The target was a Panacea domain-containing protein from Erysipelotrichales, annotated as antitoxin SocA-like, and the sequence used may represent just one domain. Its binding site consisted largely of loops rich in aromatic side chains, bordered by helices.

Target sequence: MEIVMGNSIIGVMLMKLERVISVNADITDVANWFLLKEDMSHKKIQKLCYYAEAWSETLLDAPICKNNEFQAWIHGPVNLKLWNIYKDYGWSLIHLQCTKSEEDSLFSKFSDSQLEILNSVWHSYGAYSADTLEAQTHSETPWQEQRGNLQMFAPCSKVISVETMKRYYGEIADEQS

Starting binder, a 68-residue minibinder: MSQLEEVKEKMQEFLEENKDNPNRLEKVQELRFEVVQAAKEGADKTTQDQITQAFEDLYFEILEEEKQ

Here is the predicted structure of the unmutated complex.
Amino acid sequence: MEIVMGNSIIGVMLMKLERVISVNADITDVANWFLLKEDMSHKKIQKLCYYAEAWSETLLDAPICKNNEFQAWIHGPVNLKLWNIYKDYGWSLIHLQCTKSEEDSLFSKFSDSQLEILNSVWHSYGAYSADTLEAQTHSETPWQEQRGNLQMFAPCSKVISVETMKRYYGEIADEQS
Amino acid sequence: MSQLEEVKEKMQEFLEENKDNPNRLEKVQELRFEVVQAAKEGADKTTQDQITQAFEDLYFEILEEEKQ
């Protein structure tokens, strides 16, 4: 895909030229942005939010939101704040009830470049099941690095490294160019 | 009663029995091992995954309570 090489350079230059690079959103706003697309399980929300943070760090060199840490749990990356909010849903689909005014307020928390990250994550990952997304995170260095030599079902609360995200996903972006 | 519902009932009984046990986290892993062994004999993969996730949630629920 030759477009990625030229567009990546221009995209990075445009992102660096944003007058104000500020983080106004919380992790819950990222989750709500995805829930406006469709109802989904807690596990799927966690994985989509993880990829939104990871790609924001990789492509924008900045977090997408506040409270942006993900821990290397058995079933893939997990954000504690989202876990506390959604753990009682079990395996049920989560539905966001949201007025137009609340939706407009949500979108206003993200810059244009952050919205591009969210849309790209949705386009790339949104059609996959929660279990497929979990399996993909298990195959990737950022999660594996924090697991180290832990047994498969050993709990782990180590925070996934932003530096490793940038290195790993940066290599993937370069290979696709 | 589904196997997942039976497991959740055992988890509630565990929480009540161990609410003051300083070794609750170790006991959670022991219970998981026993329950997962039984599930391998009778549950499909989806149910086994749900059981495993329920135990991960239980572990972190206890861990977060102890941080307070």

Nothing was tested in a laboratory, so all structures and effects on binding here are model predictions.

The target's loops presented W73, I74, H75, W91, F153, P155 and S157, while its helices supplied W83, N84 and K87. The binder faced them mainly with helix 3, assisted by helix 2. Each candidate was built on the baseline, meaning the best design so far, and compared with it.

The first candidate swapped V to I at position 28, in binder helix 2, and ranked higher. Neither side chain made steady contact with the target. Elsewhere, binder T52 gained contact with target I74 and binder F60 with target C156, while binder Q53 lost target W91. The extra methyl group may have adjusted the binder's own packing. I28 entered the baseline.

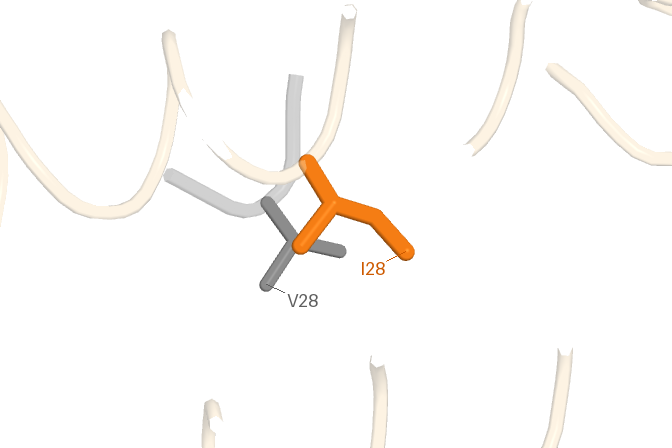
V to I at position 28, with no target residue near enough to draw; close-ups show old side chains in gray, new ones in orange and target residues in blue. Only one of the repeated predictions is pictured each time, with dashes for its possible hydrogen bonds; only those that persist from model to model count as bonds in the text.

Three swaps in helix 3 came next: Y to E at position 59, E to P at position 61 and L to Q at position 63. Together they ranked far lower, and the model could not place the binder reliably. Y59 had rested against target P155, E61 had touched target W83 and formed a salt bridge with K87, and L63 had grazed target S157. Losing an aromatic ring, losing a charge pair or putting proline into a helix could each have hurt, but their effects could not be separated.

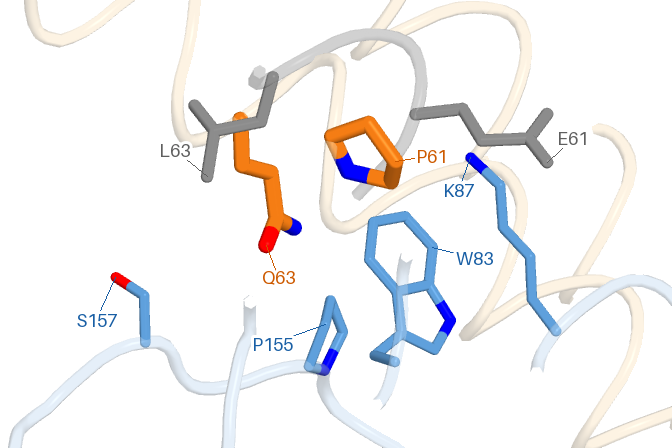
E to P at position 61 and L to Q at position 63, laid onto the earlier pose, with target W83, K87, P155 and S157.

With F to Y at position 60, also in helix 3, the candidate ranked far lower. F60 had nestled among target W73, W83, P155, C156 and S157, whereas the tyrosine version had no dependable pose. Tyrosine adds only a hydroxyl, which suggested that this largely nonpolar pocket had little room or no hydrogen-bond partner for it.

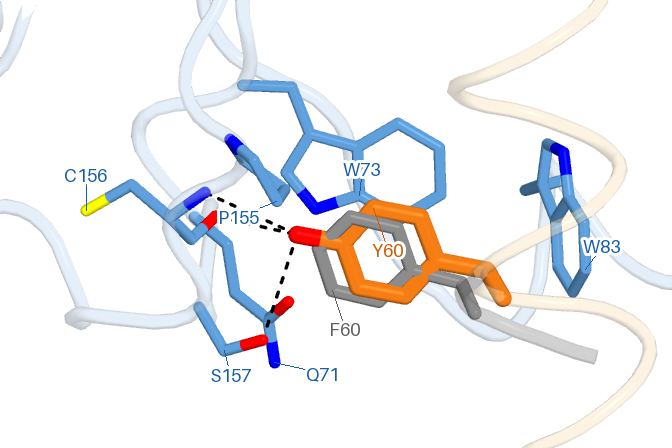
F to Y at position 60, with target Q71, W73, W83, P155, C156 and S157.

Swapping L to K at position 63 left the ranking essentially level. Both side chains only brushed target S157, although binder F60 lost its contact with C156. This spot at the rim apparently had room for a flexible, charged residue. The baseline kept leucine.

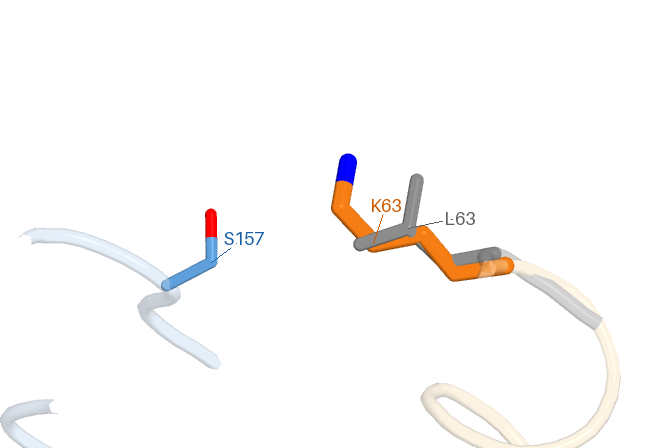
L to K at position 63, with target S157.

A candidate combining F to K at position 33, Q to E at position 37 and E to Q at position 64 ranked higher. Positions 33 and 37, in helix 2, had no lasting target contact before or after. In helix 3, E64 had leaned on target L80, while Q64 hydrogen-bonded to target N84, a natural pairing because amides can both donate and accept. Binder F60 lost its contact with C156. The new bond may have helped, but so may the more polar helix 2, and no swap could be credited alone. All three were carried forward.

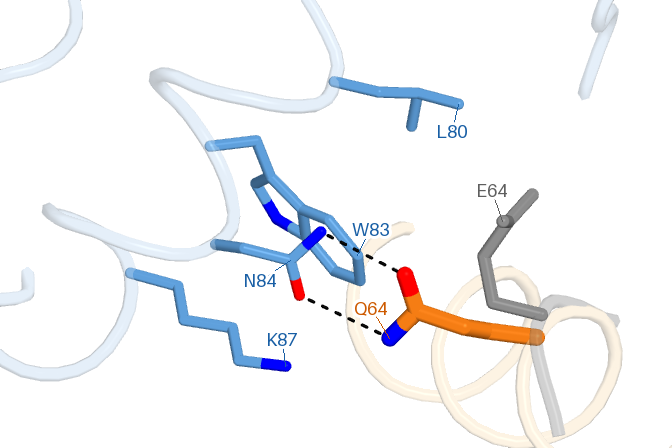
E to Q at position 64, with target L80, W83, N84 and K87.

The swap of T to W at position 52, in helix 3, ranked far lower. Threonine had fitted against target I74 and F153. Tryptophan kept F153 but touched H75 in place of I74. Aromatic neighbours might seem to invite another ring, yet this one was probably too bulky to sit where threonine had.

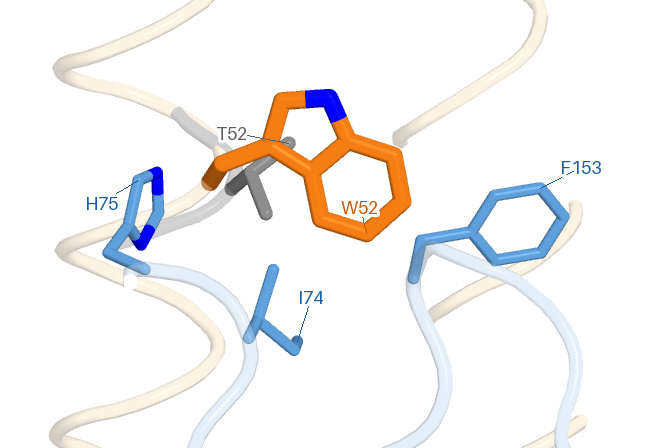
T to W at position 52, with target I74, H75 and F153.

Changing Q to R at position 3, in helix 1, produced a candidate that ranked higher. Neither residue engaged the target steadily, and the only contact change was that binder T52 no longer touched target F153. The contacts did not explain the gain. R3 joined the baseline.

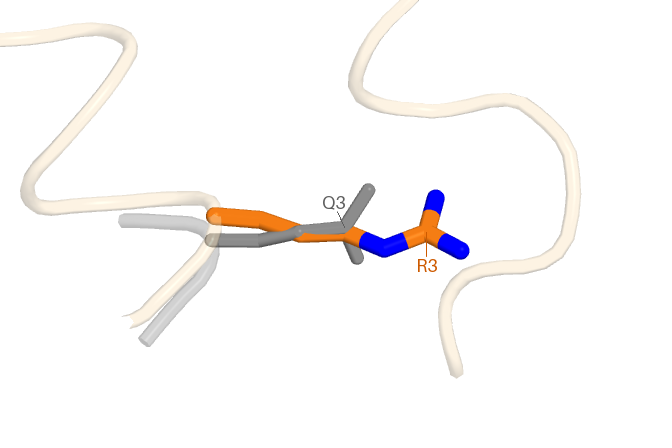
Q to R at position 3, with no target residue close enough to be drawn.

Next came D to V at position 57, in helix 3, which ranked far lower. Aspartate had lain against target W83 and hydrogen-bonded to it, and with valine no convincing pose emerged. A tryptophan's ring NH can donate a hydrogen bond to a carboxylate but not to valine, so the loss of that partner was a likely cause.

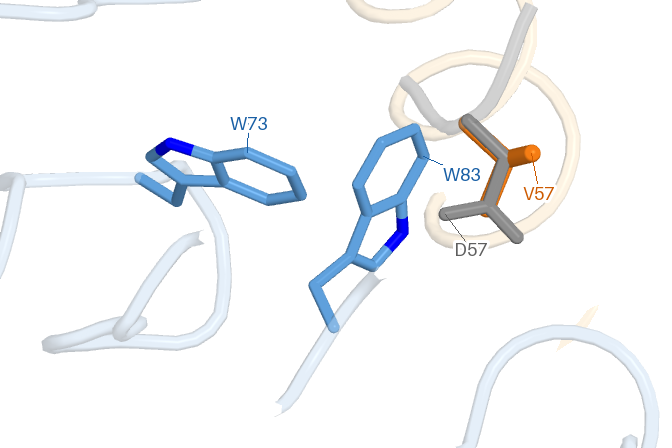
D to V at position 57, with target W73 and W83.

One helical turn away, Q to L at position 53 ranked far lower. Glutamine had contacted target H75 and W91, while the leucine variant's placement was uncertain. A slender side chain with a flat, polar tip may have suited these rings better than a branched hydrocarbon.

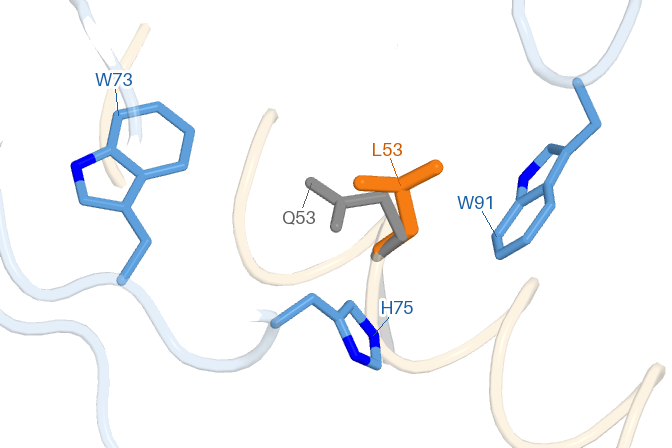
Q to L at position 53, laid onto the earlier pose, with target W73, H75 and W91.

When Q to F at position 50 was tried, in the same helix, the design ranked far lower. Both residues touched target W91, but the surroundings shifted. Binder D49 lost its packing and backbone hydrogen bond with target H75, and binder T52 left I74. New contacts, from binder T52 to H75 and F153 and from binder Q29 to P155, evidently did not compensate. The rigid ring may have nudged helix 3 out of position.

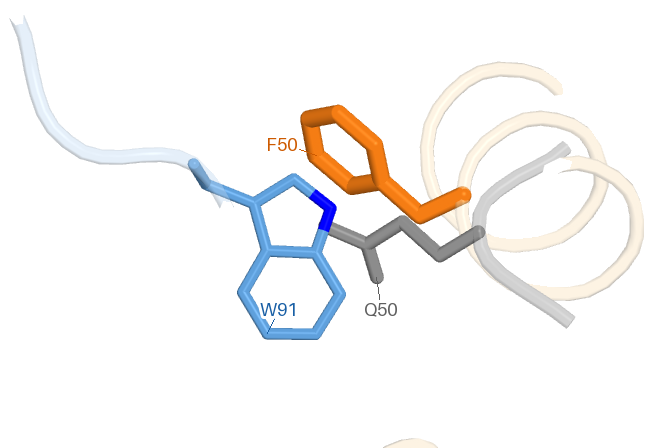
Q to F at position 50, with target W91.

In helix 2, R to D at position 32 ranked lower. The long arginine had lain against target F153, whereas the short aspartate held no steady contact. Salt bridges appeared between binder K45 and target E134 and between binder D49 and target K43, and binder A39 reached F153. However, the backbone hydrogen bond from D49 to H75 disappeared, as did the contact of T52 with I74. Those loop contacts and the arginine seemed to be worth more than the new charge pairs.

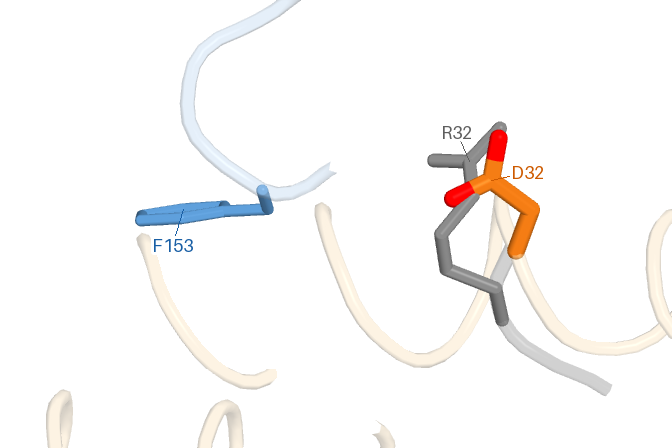
R to D at position 32, with target F153.

A candidate carrying T to L at position 52 ranked far lower. Leucine met target F153 instead of I74. Binder R32 gave up F153 and hydrogen-bonded to target Q151, while binder V36 came against F153. As with tryptophan, a larger residue appeared unable to reproduce threonine's fit.

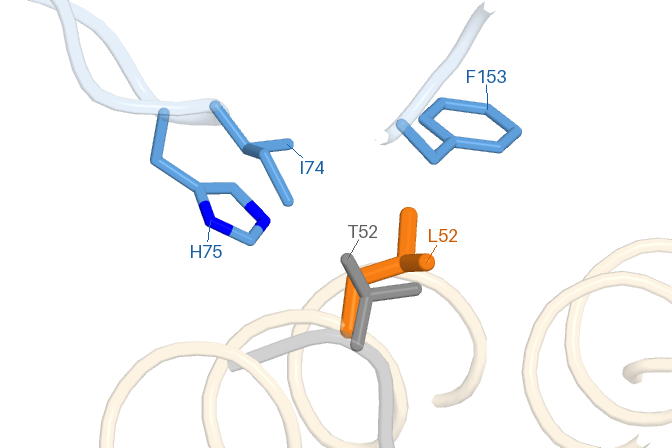
T to L at position 52, with target I74, H75 and F153.

Swapping E to W at position 56, in the middle of helix 3, ranked far lower and left the binding mode unresolved. Glutamate had run alongside target W73 and I74 and hydrogen-bonded to the I74 backbone. Tryptophan could not accept such a bond and probably crowded the loop as well.

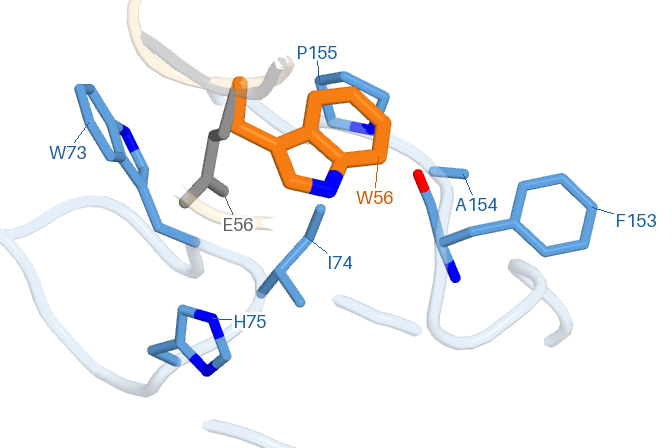
E to W at position 56, laid onto the earlier pose, with target W73, I74, H75, F153, A154 and P155.

For F to L at position 60, the result was a far lower rank. The binder adopted a different pose, in which leucine merely skimmed target Y128 instead of filling the space among W73, W83, P155 and S157. Taken with tyrosine, this suggested that the pocket favored a flat ring without a polar tip.

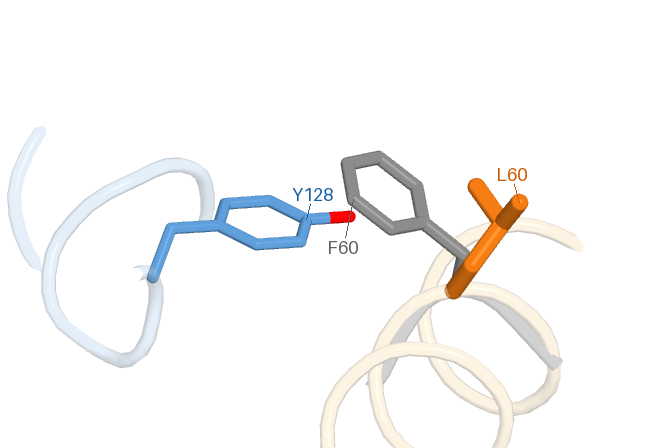
F to L at position 60, with the old binder laid onto the new pose and target Y128 drawn.

The swap of T to N at position 52 ranked far lower. Asparagine touched target F153 rather than I74. Binder D49 lost its hold on target H75 and binder F55 lost P155, although binder Q29 gained P155 and a hydrogen bond to the F153 backbone. Aromatic, aliphatic and polar replacements had all forfeited I74, which pointed to threonine's compact, branched shape as the useful feature.

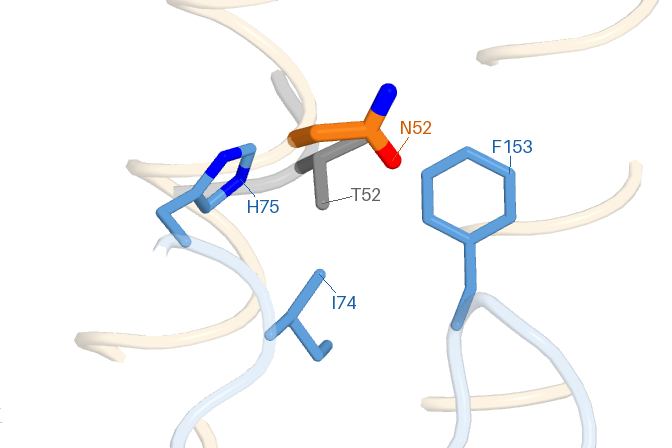
T to N at position 52, with target I74, H75 and F153.

The best design overall carried Q to R at position 3, V to I at position 28, F to K at position 33, Q to E at position 37 and E to Q at position 64. It ranked far higher than the start, and its interface was predicted with confidence.

Final sequence: MSRLEEVKEKMQEFLEENKDNPNRLEKIQELRKEVVEAAKEGADKTTQDQITQAFEDLYFEILQEEKQ

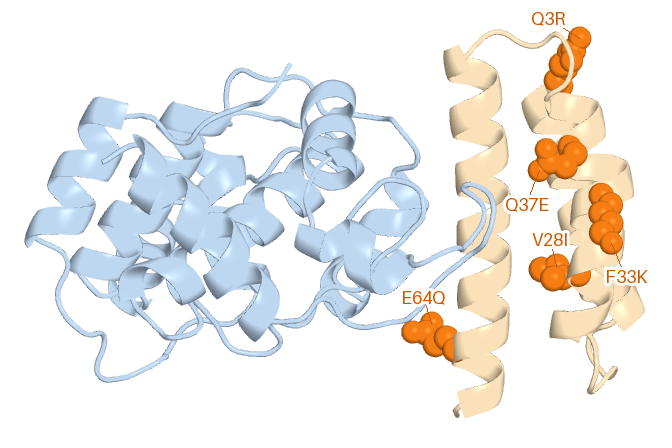
The final complex, with the target pale blue, the binder pale orange and side chains that differ from the start as orange spheres.

For this target, the predictions favored an interface carried by binder helix 3, with phenylalanine at position 60 in the pocket of target W73, W83, P155 and S157. They favored glutamate at 56 to bond with the target's I74 backbone, aspartate at 57 for W83, compact threonine at 52 against I74, and glutamines at 50 and 53 beside W91 and H75. From helix 2, arginine at 32 was preferred to aspartate against target F153. Binder D49 at target H75, F55 and Y59 at P155, E61 at K87 and Q64 at N84 completed the modelled interface, though none was tested alone.

The changes to avoid were hydrophobic replacements for the polar residues of this face, larger side chains at 52 and departures from phenylalanine at 60, even conservative ones. The predicted gains came from candidates that left this core in place and altered its edge or positions away from the target.